Nanobody mutants against a glutaredoxin-1-like protein

The nanobody covers a mixed surface of helices, strands and loops on a glutaredoxin-1-like protein from parrots (Psittaciformes), where nonpolar side chains lie among polar and charged ones. All structures here, and all calls on whether a mutation strengthens, weakens or maintains binding, come from computation rather than measurement.

Target sequence: MPDQLVENKIRCDKVTLFIERGCHYCRNAEEMLKKYNFVPGSLEVVDITQRKDVQDYLQQRTGQRTLPVVFIGRCCIGGLSDLQNVDCKLPRILQQIGALR

Starting nanobody (VHH) sequence: QVQLQESGGGLVQPGGSLRLSCAASGFTLSNFNLYWVRQAPEKGLEWVSTIRANGGSTYYKDSVKGRFTVSRDNAKNTLYLQMNSLKPEDAAQYYCAAQRLDPGEYYEYRGQGTQVTVSS

Folding the sequences together gives this model.
Amino acid sequence: MPDQLVENKIRCDKVTLFIERGCHYCRNAEEMLKKYNFVPGSLEVVDITQRKDVQDYLQQRTGQRTLPVVFIGRCCIGGLSDLQNVDCKLPRILQQIGALR
Amino acid sequence: QVQLQESGGGLVQPGGSLRLSCAASGFTLSNFNLYWVRQAPEKGLEWVSTIRANGGSTYYKDSVKGRFTVSRDNAKNTLYLQMNSLKPEDAAQYYCAAQRLDPGEYYEYRGQGTQVTVSS
Repeated sequence: MPDQLVENKIRCDKVTLFIERGCHYCRNAEEMLKKYNFVPGSLEVVDITQRKDVQDYLQQRTGQRTLPVVFIGRCCIGGLSDLQNVDCKLPRILQQIGALR
Repeated sequence: QVQLQESGGGLVQPGGSLRLSCAASGFTLSNFNLYWVRQAPEKGLEWVSTIRANGGSTYYKDSVKGRFTVSRDNAKNTLYLQMNSLKPEDAAQYYCAAQRLDPGEYYEYRGQGTQVTVSS
């Protein structure tokens, strides 16, 4: 159930990053996020390379056709460029949702 | 005081229609991404529909596309879900939710829900 897989992973106190292998944008997004000291379980990187059904669901859910797909809490912020646009505020946002130690 | 309050649920026969409303107080809906989720017994929360802030792009779960229409009335600060051609699998508690990622701050609100029952 691709919808259940996605909806069960997104949580209000968590960052969820959907990726595919070999994607440079996905690696960059992952590196940006991993510099922070997350509470265990509050950053999850989900490899959906082999899950076309999940990729299709994410497009349906968010309107975004490409990877990575980034959720901060339950809010889809978009992809790498959208994550870059909030980079300077990211520590404050991540602290607010309770994702950082 | 922030609040979302759903209404408009009830009992309908298969093929019937309902219009759900979600009234907001304490904040302005127009700046929020708004969405409907539902929960049936023995199931997790299921995303149904989204209407985005600013420009109002809409998205629907495939199983409701063509039958459900999400809209907002900013003057009434209210989100709507028009549900047509209802099926037994649409029976659930329906919740509205609002999210905004403002630069430097995250907002998320959800209502208490309204029940939709579909039976002959």

Residues are numbered sequentially along each chain, not by an antibody scheme. Each mutant is built on and compared with the baseline, the best design up to that point.

1. Predicted binding to the target under Y106N is severely impaired. Tyr106, in the binder's CDR3, rests against target Ile97 and hydrogen-bonds to the backbone of target Arg74, while its own backbone bonds to target Gln96. The mutant cannot be placed reliably on the target. Asparagine is probably too short to replace both the ring's packing and the hydroxyl's reach.

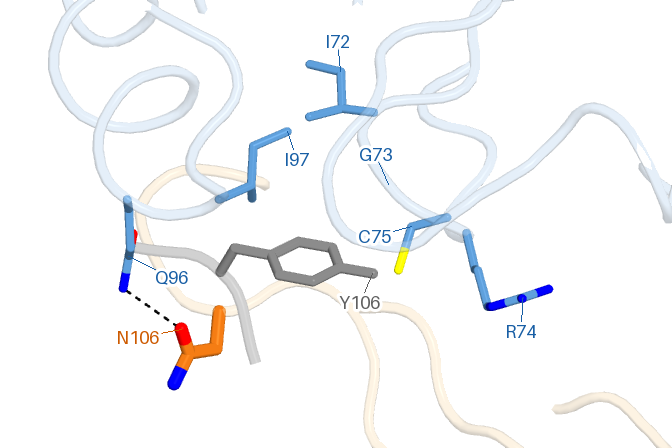
Y106N near target Arg74, Gln96 and Ile97, with the old side chain in gray, the new one in orange and target residues in blue. In every panel, a dashed line is a polar contact in that particular model; the text follows the consensus of the predictions, so the two can differ.

2. For the Y35R mutant, the predicted affinity declines sharply. Tyr35 in CDR1 only grazes target Arg74, and the mutant yields no dependable model of the complex, so contacts explain little. A new positive charge beside that target arginine may be repelled.

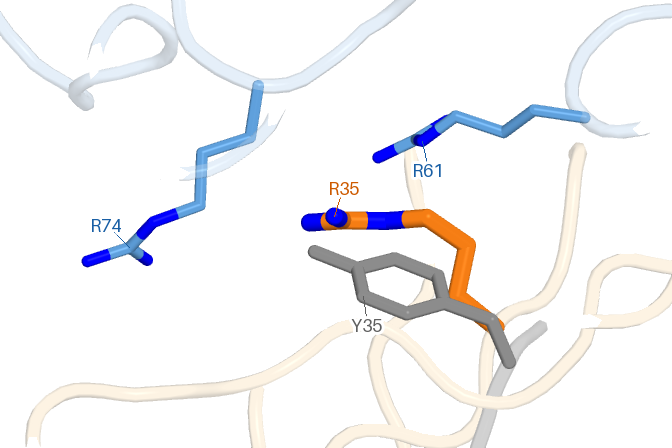
Y35R with target Arg61 and Arg74.

3. Judged against the baseline, the Q99P mutant's modelled hold on the target is far looser. Gln99 in CDR3 lies against target Arg74 and Cys75 and hydrogen-bonds to their backbone. With proline, the binding arrangement becomes uncertain. Its ring restricts the main chain and removes an amide hydrogen, which could distort the base of CDR3.

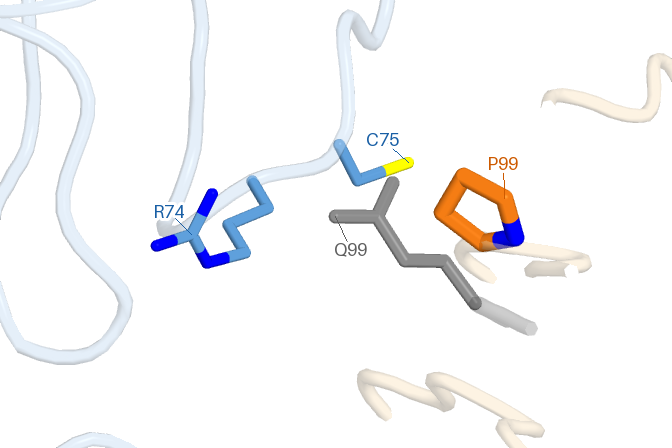
Q99P with target Arg74 and Cys75.

4. Engineered into the baseline, the E108N mutation is predicted to loosen binding greatly. Glu108 in CDR3 lies along Arg74, in a target loop, and forms a salt bridge with it. Asparagine is shorter and uncharged, and losing that pairing plausibly explains why no convincing complex emerges.

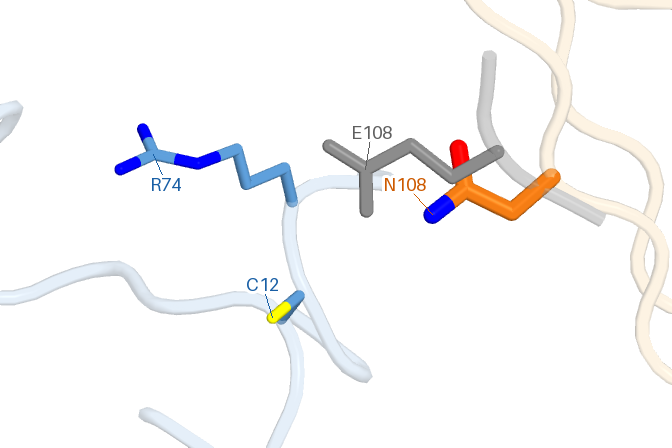
E108N with target Cys12 and Arg74.

5. When R52Y and G104A are introduced together, the computed complex is much weaker. Arg52 in CDR2 donates a hydrogen bond to the backbone of target Thr62, and Gly104 in CDR3 skims a target helix at Lys89, Arg92, Ile93 and Gln96. The mutant's placement is unresolved. A lost bond, crowding at the helix or both could be responsible.

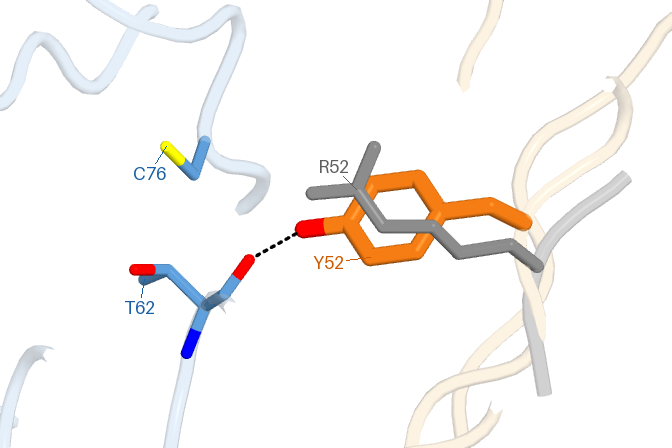
R52Y with target Thr62 and Cys76.

6. Binding under E108Q is expected to be heavily impaired. Glutamine has nearly the size and shape of the binder's Glu108 but cannot form its salt bridge with target Arg74, and again no trustworthy complex results. Taken with E108N, this points to the negative charge as the feature that matters.

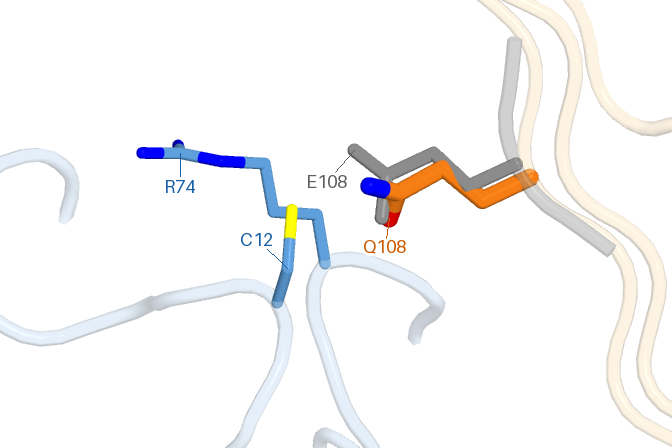
E108Q with target Cys12 and Arg74.

7. For the Y59K mutant, the computed affinity falls steeply. Tyr59 in CDR2 covers target Thr62 and Gly63, where a helix gives way to a loop. The mutant has no well-defined position on the target. Lysine probably suits this uncharged spot poorly, because shielding a charge from water is costly without a partner.

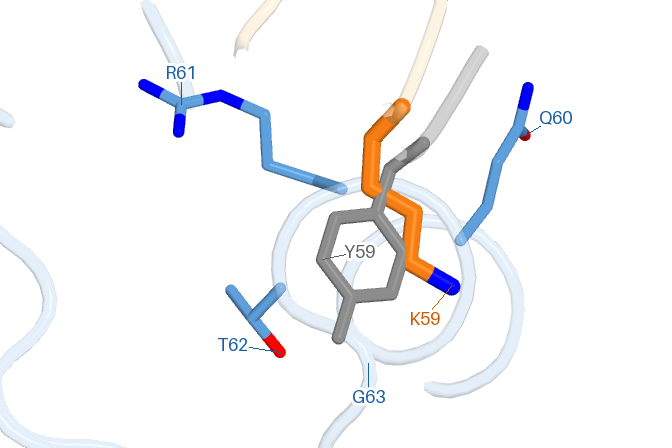
Y59K with target Gln60, Arg61, Thr62 and Gly63.

8. Compared with the baseline, still the starting design, the L101I mutant's predicted hold is firmer. Leu101 in CDR3 contacts target Ile77 and Ile93. Isoleucine keeps these contacts and also reaches the target strand residues Ile72 and Cys75, so branching nearer the backbone seems to fit this hydrophobic patch better. Although binder Arg52 loses its hydrogen bond to target Thr62 in this model, L101I is carried forward.

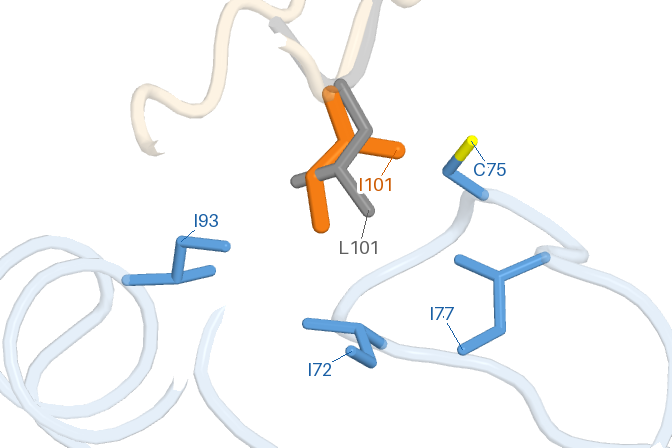
L101I with target Ile72, Cys75, Ile77 and Ile93.

9. Built into the new baseline, the Q99D mutation loosens modelled binding. Aspartate still touches target Cys75, but gives up glutamine's packing against target Arg74 and its hydrogen bonds to the target backbone. A carboxylate is probably unwelcome so near the hydrophobic patch. Elsewhere, binder Asp62 gains a hydrogen bond to target Gln60, which does not make up the difference.

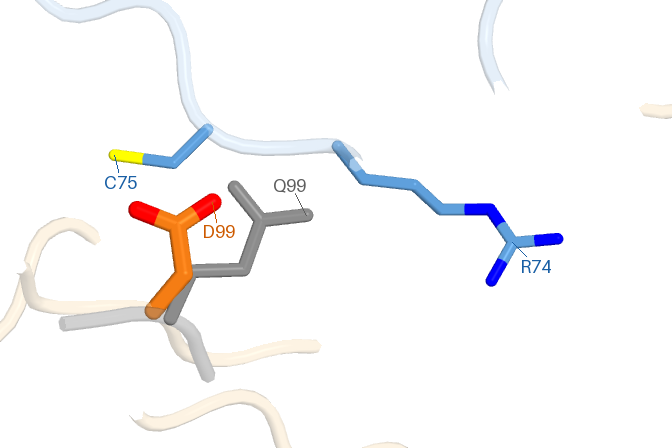
Q99D with target Arg74 and Cys75.

10. When P103D is introduced, the predicted complex is much tighter. Pro103 in CDR3 makes only glancing contact with Lys89 on a target helix, whereas aspartate forms a salt bridge with it. That charge pairing is the likely source of the gain, which comes even as binder Ile101 loses contact with target Ile77. P103D joins the baseline.

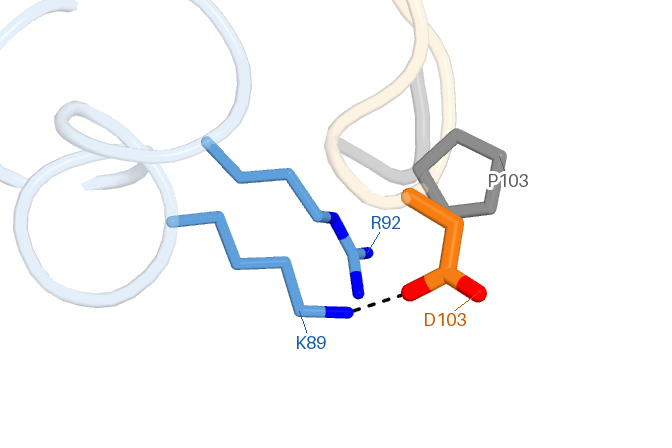
P103D with target Lys89 and Arg92.

11. Modelled binding under G104F is badly impaired. The binder's Gly104 sits just within reach of target Lys89, Arg92, Ile93 and Gln96, and phenylalanine presses against Arg92. That added contact does not explain the loss. CDR3 may need glycine's small size or backbone freedom to lie along this helix.

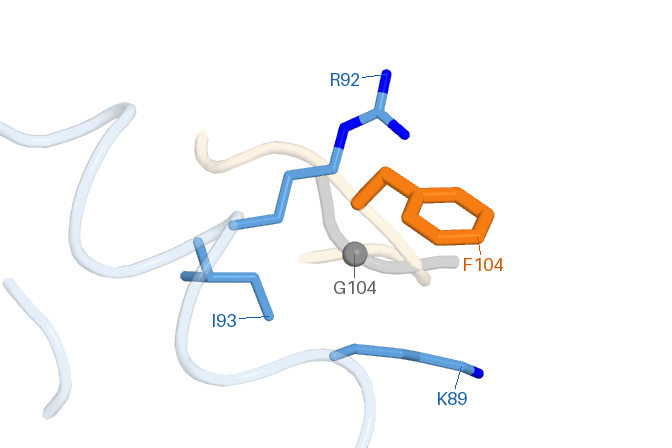
G104F with target Lys89, Arg92 and Ile93.

12. For the mutant combining Q99L and D103Y, the expected affinity declines. Binder Leu99 contacts target Arg74 and Cys75, as Gln99 does in the current baseline. Binder Tyr103, however, gives up the salt bridge to target Lys89 and merely brushes target Arg92. The lost bridge is the likelier cause, though neither mutation is tested alone.

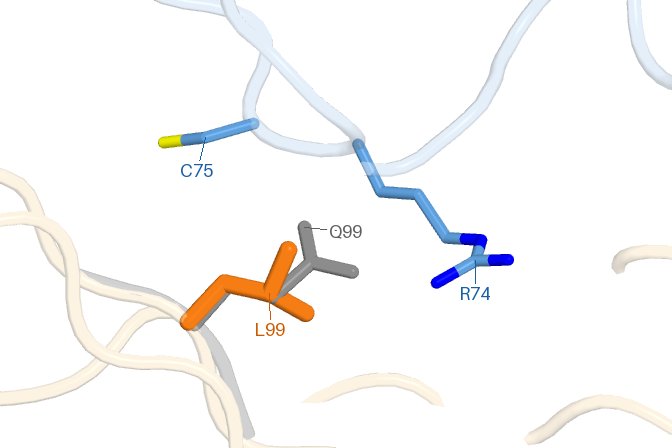
Q99L with target Arg74 and Cys75.

13. Judged against the baseline, the Q99V mutant's computed hold is firmer. Valine keeps glutamine's contact with target Cys75 and drops the one with target Arg74, so contacts alone do not account for the gain. Binder Gln99 no longer shows its earlier hydrogen bonds by this stage, and a compact, nonpolar, beta-branched residue may better steady the base of CDR3. Q99V is kept.

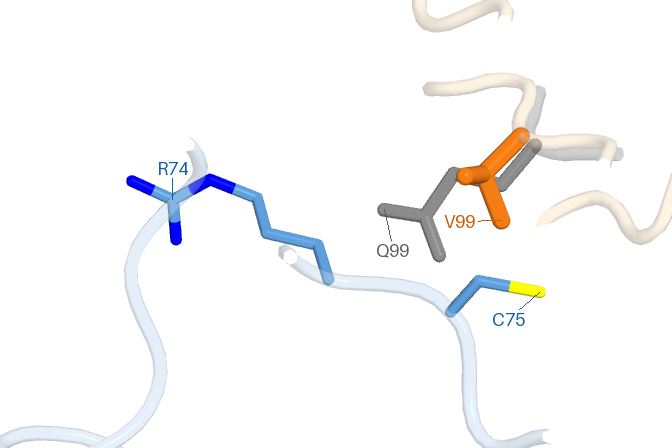
Q99V with target Arg74 and Cys75.

14. Engineered into the baseline together, Y59L and E105Y tighten predicted binding. In CDR2, leucine covers target Thr62 and Gly63 as tyrosine does. In CDR3, Tyr105 trades glutamate's salt bridge with target Arg92 for a hydrogen bond and packing against the same residue. Binder Asp62 also gains a hydrogen bond to target Gln60. Both mutations are carried forward, although this mutant alone cannot apportion the credit.

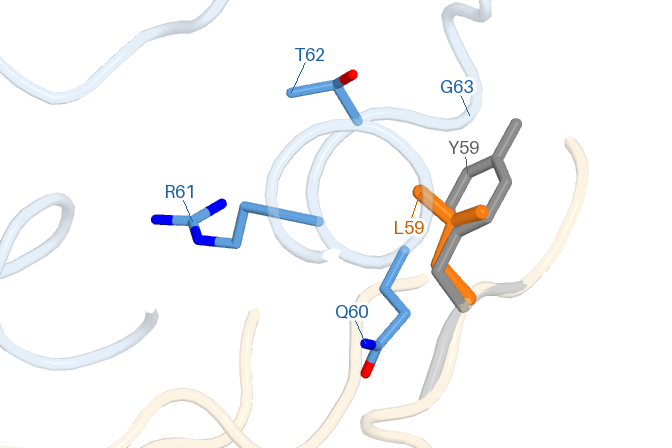
Y59L with target Gln60, Arg61, Thr62 and Gly63.

15. When Y105G is introduced, the modelled complex is about as tight as before. Glycine loses tyrosine's hydrogen bond and packing with target Arg92, leaving only faint contact with that residue and target Gln96, while binder Asp103 settles against target Lys89. Either the tyrosine contributes little or that adjustment offsets its loss. The baseline keeps Tyr105.

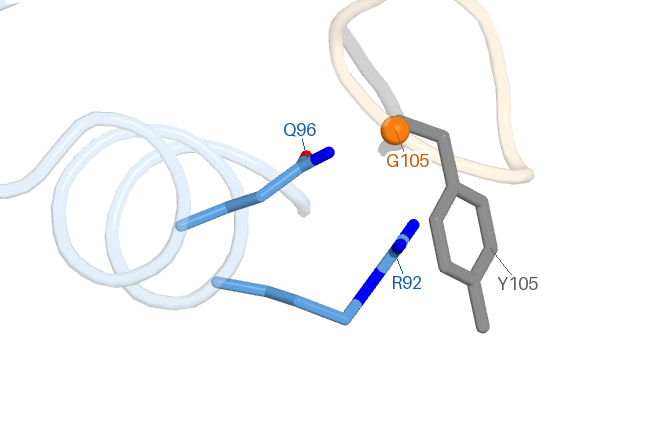
Y105G with target Arg92 and Gln96.

16. Predicted binding under Y105E is essentially preserved. Glutamate restores the salt bridge to target Arg92 in place of tyrosine's contacts, and binder Ile101 picks up contact with target Ile93. Because this reverses E105Y while retaining Y59L, the gain in mutant 14 most likely comes from the leucine. The baseline is unchanged.

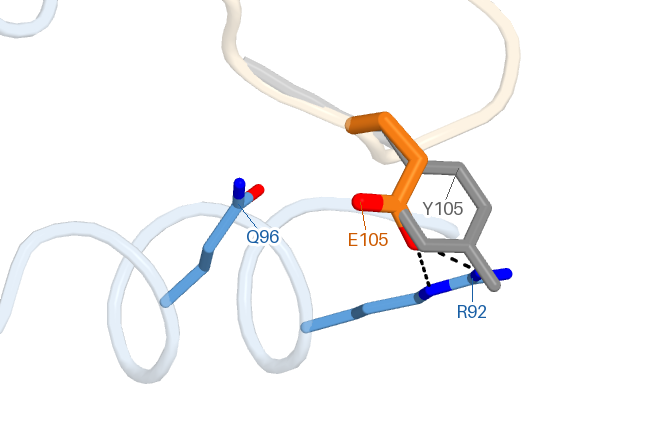
Y105E with target Arg92 and Gln96.

17. For the mutant combining Y35L and L59K, the predicted affinity drops sharply. In the baseline, binder Tyr35 lightly touches target Arg74 and binder Leu59 covers target Thr62 and Gly63. The mutant's contacts cannot be assigned with confidence. Lysine at position 59 is also damaging alone in mutant 7 and may be enough to explain this result, so the effect of Y35L remains unknown.

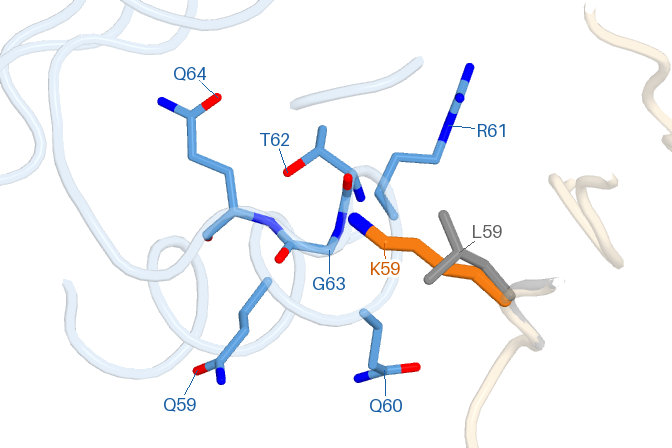
L59K, laid onto the baseline's pose, with target Gln60, Arg61, Thr62 and Gly63.

The best design overall is mutant 14, which carries Y59L, Q99V, L101I, P103D and E105Y. Its interface is modelled with confidence, and it is predicted to bind far better than the starting design.

Final sequence: QVQLQESGGGLVQPGGSLRLSCAASGFTLSNFNLYWVRQAPEKGLEWVSTIRANGGSTLYKDSVKGRFTVSRDNAKNTLYLQMNSLKPEDAAQYYCAAVRIDDGYYYEYRGQGTQVTVSS

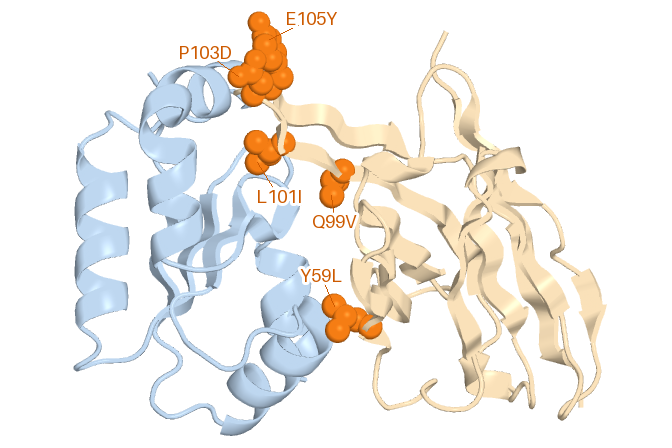
The whole final complex, with the target in pale blue, the binder in pale orange and the side chains that differ from the start as orange spheres.

The predictions favor a binder whose CDR3 meets this target's positive charges with acidic side chains: Asp103 for target Lys89 and Glu108 for target Arg74. Not every charge needs a partner, since binder position 105, facing target Arg92, does about equally well with tyrosine, glutamate or glycine. Branched nonpolar residues are favored at the uncharged spots, with binder Val99 against target Cys75, binder Ile101 against target Ile72 and Cys75, and binder Leu59 over target Thr62 and Gly63.

The predictions also favor keeping the binder's Tyr106, which contacts target Gly73 and Ile97 and bonds to the backbone of target Arg74. Binder Arg52 again bonds to the backbone of target Thr62 in the final model, though it is never mutated alone. Untested framework contacts extend the interface: Trp47 lies against target Tyr57, Gln60 and Arg61, Lys61 pairs with target Asp3, and Asp62 bonds to target Gln60. On the binder, the changes to avoid are neutralizing Glu108, shrinking Tyr106 to asparagine, adding bulk at Gly104, placing a positive charge at position 35 or 59, and putting proline or aspartate at position 99.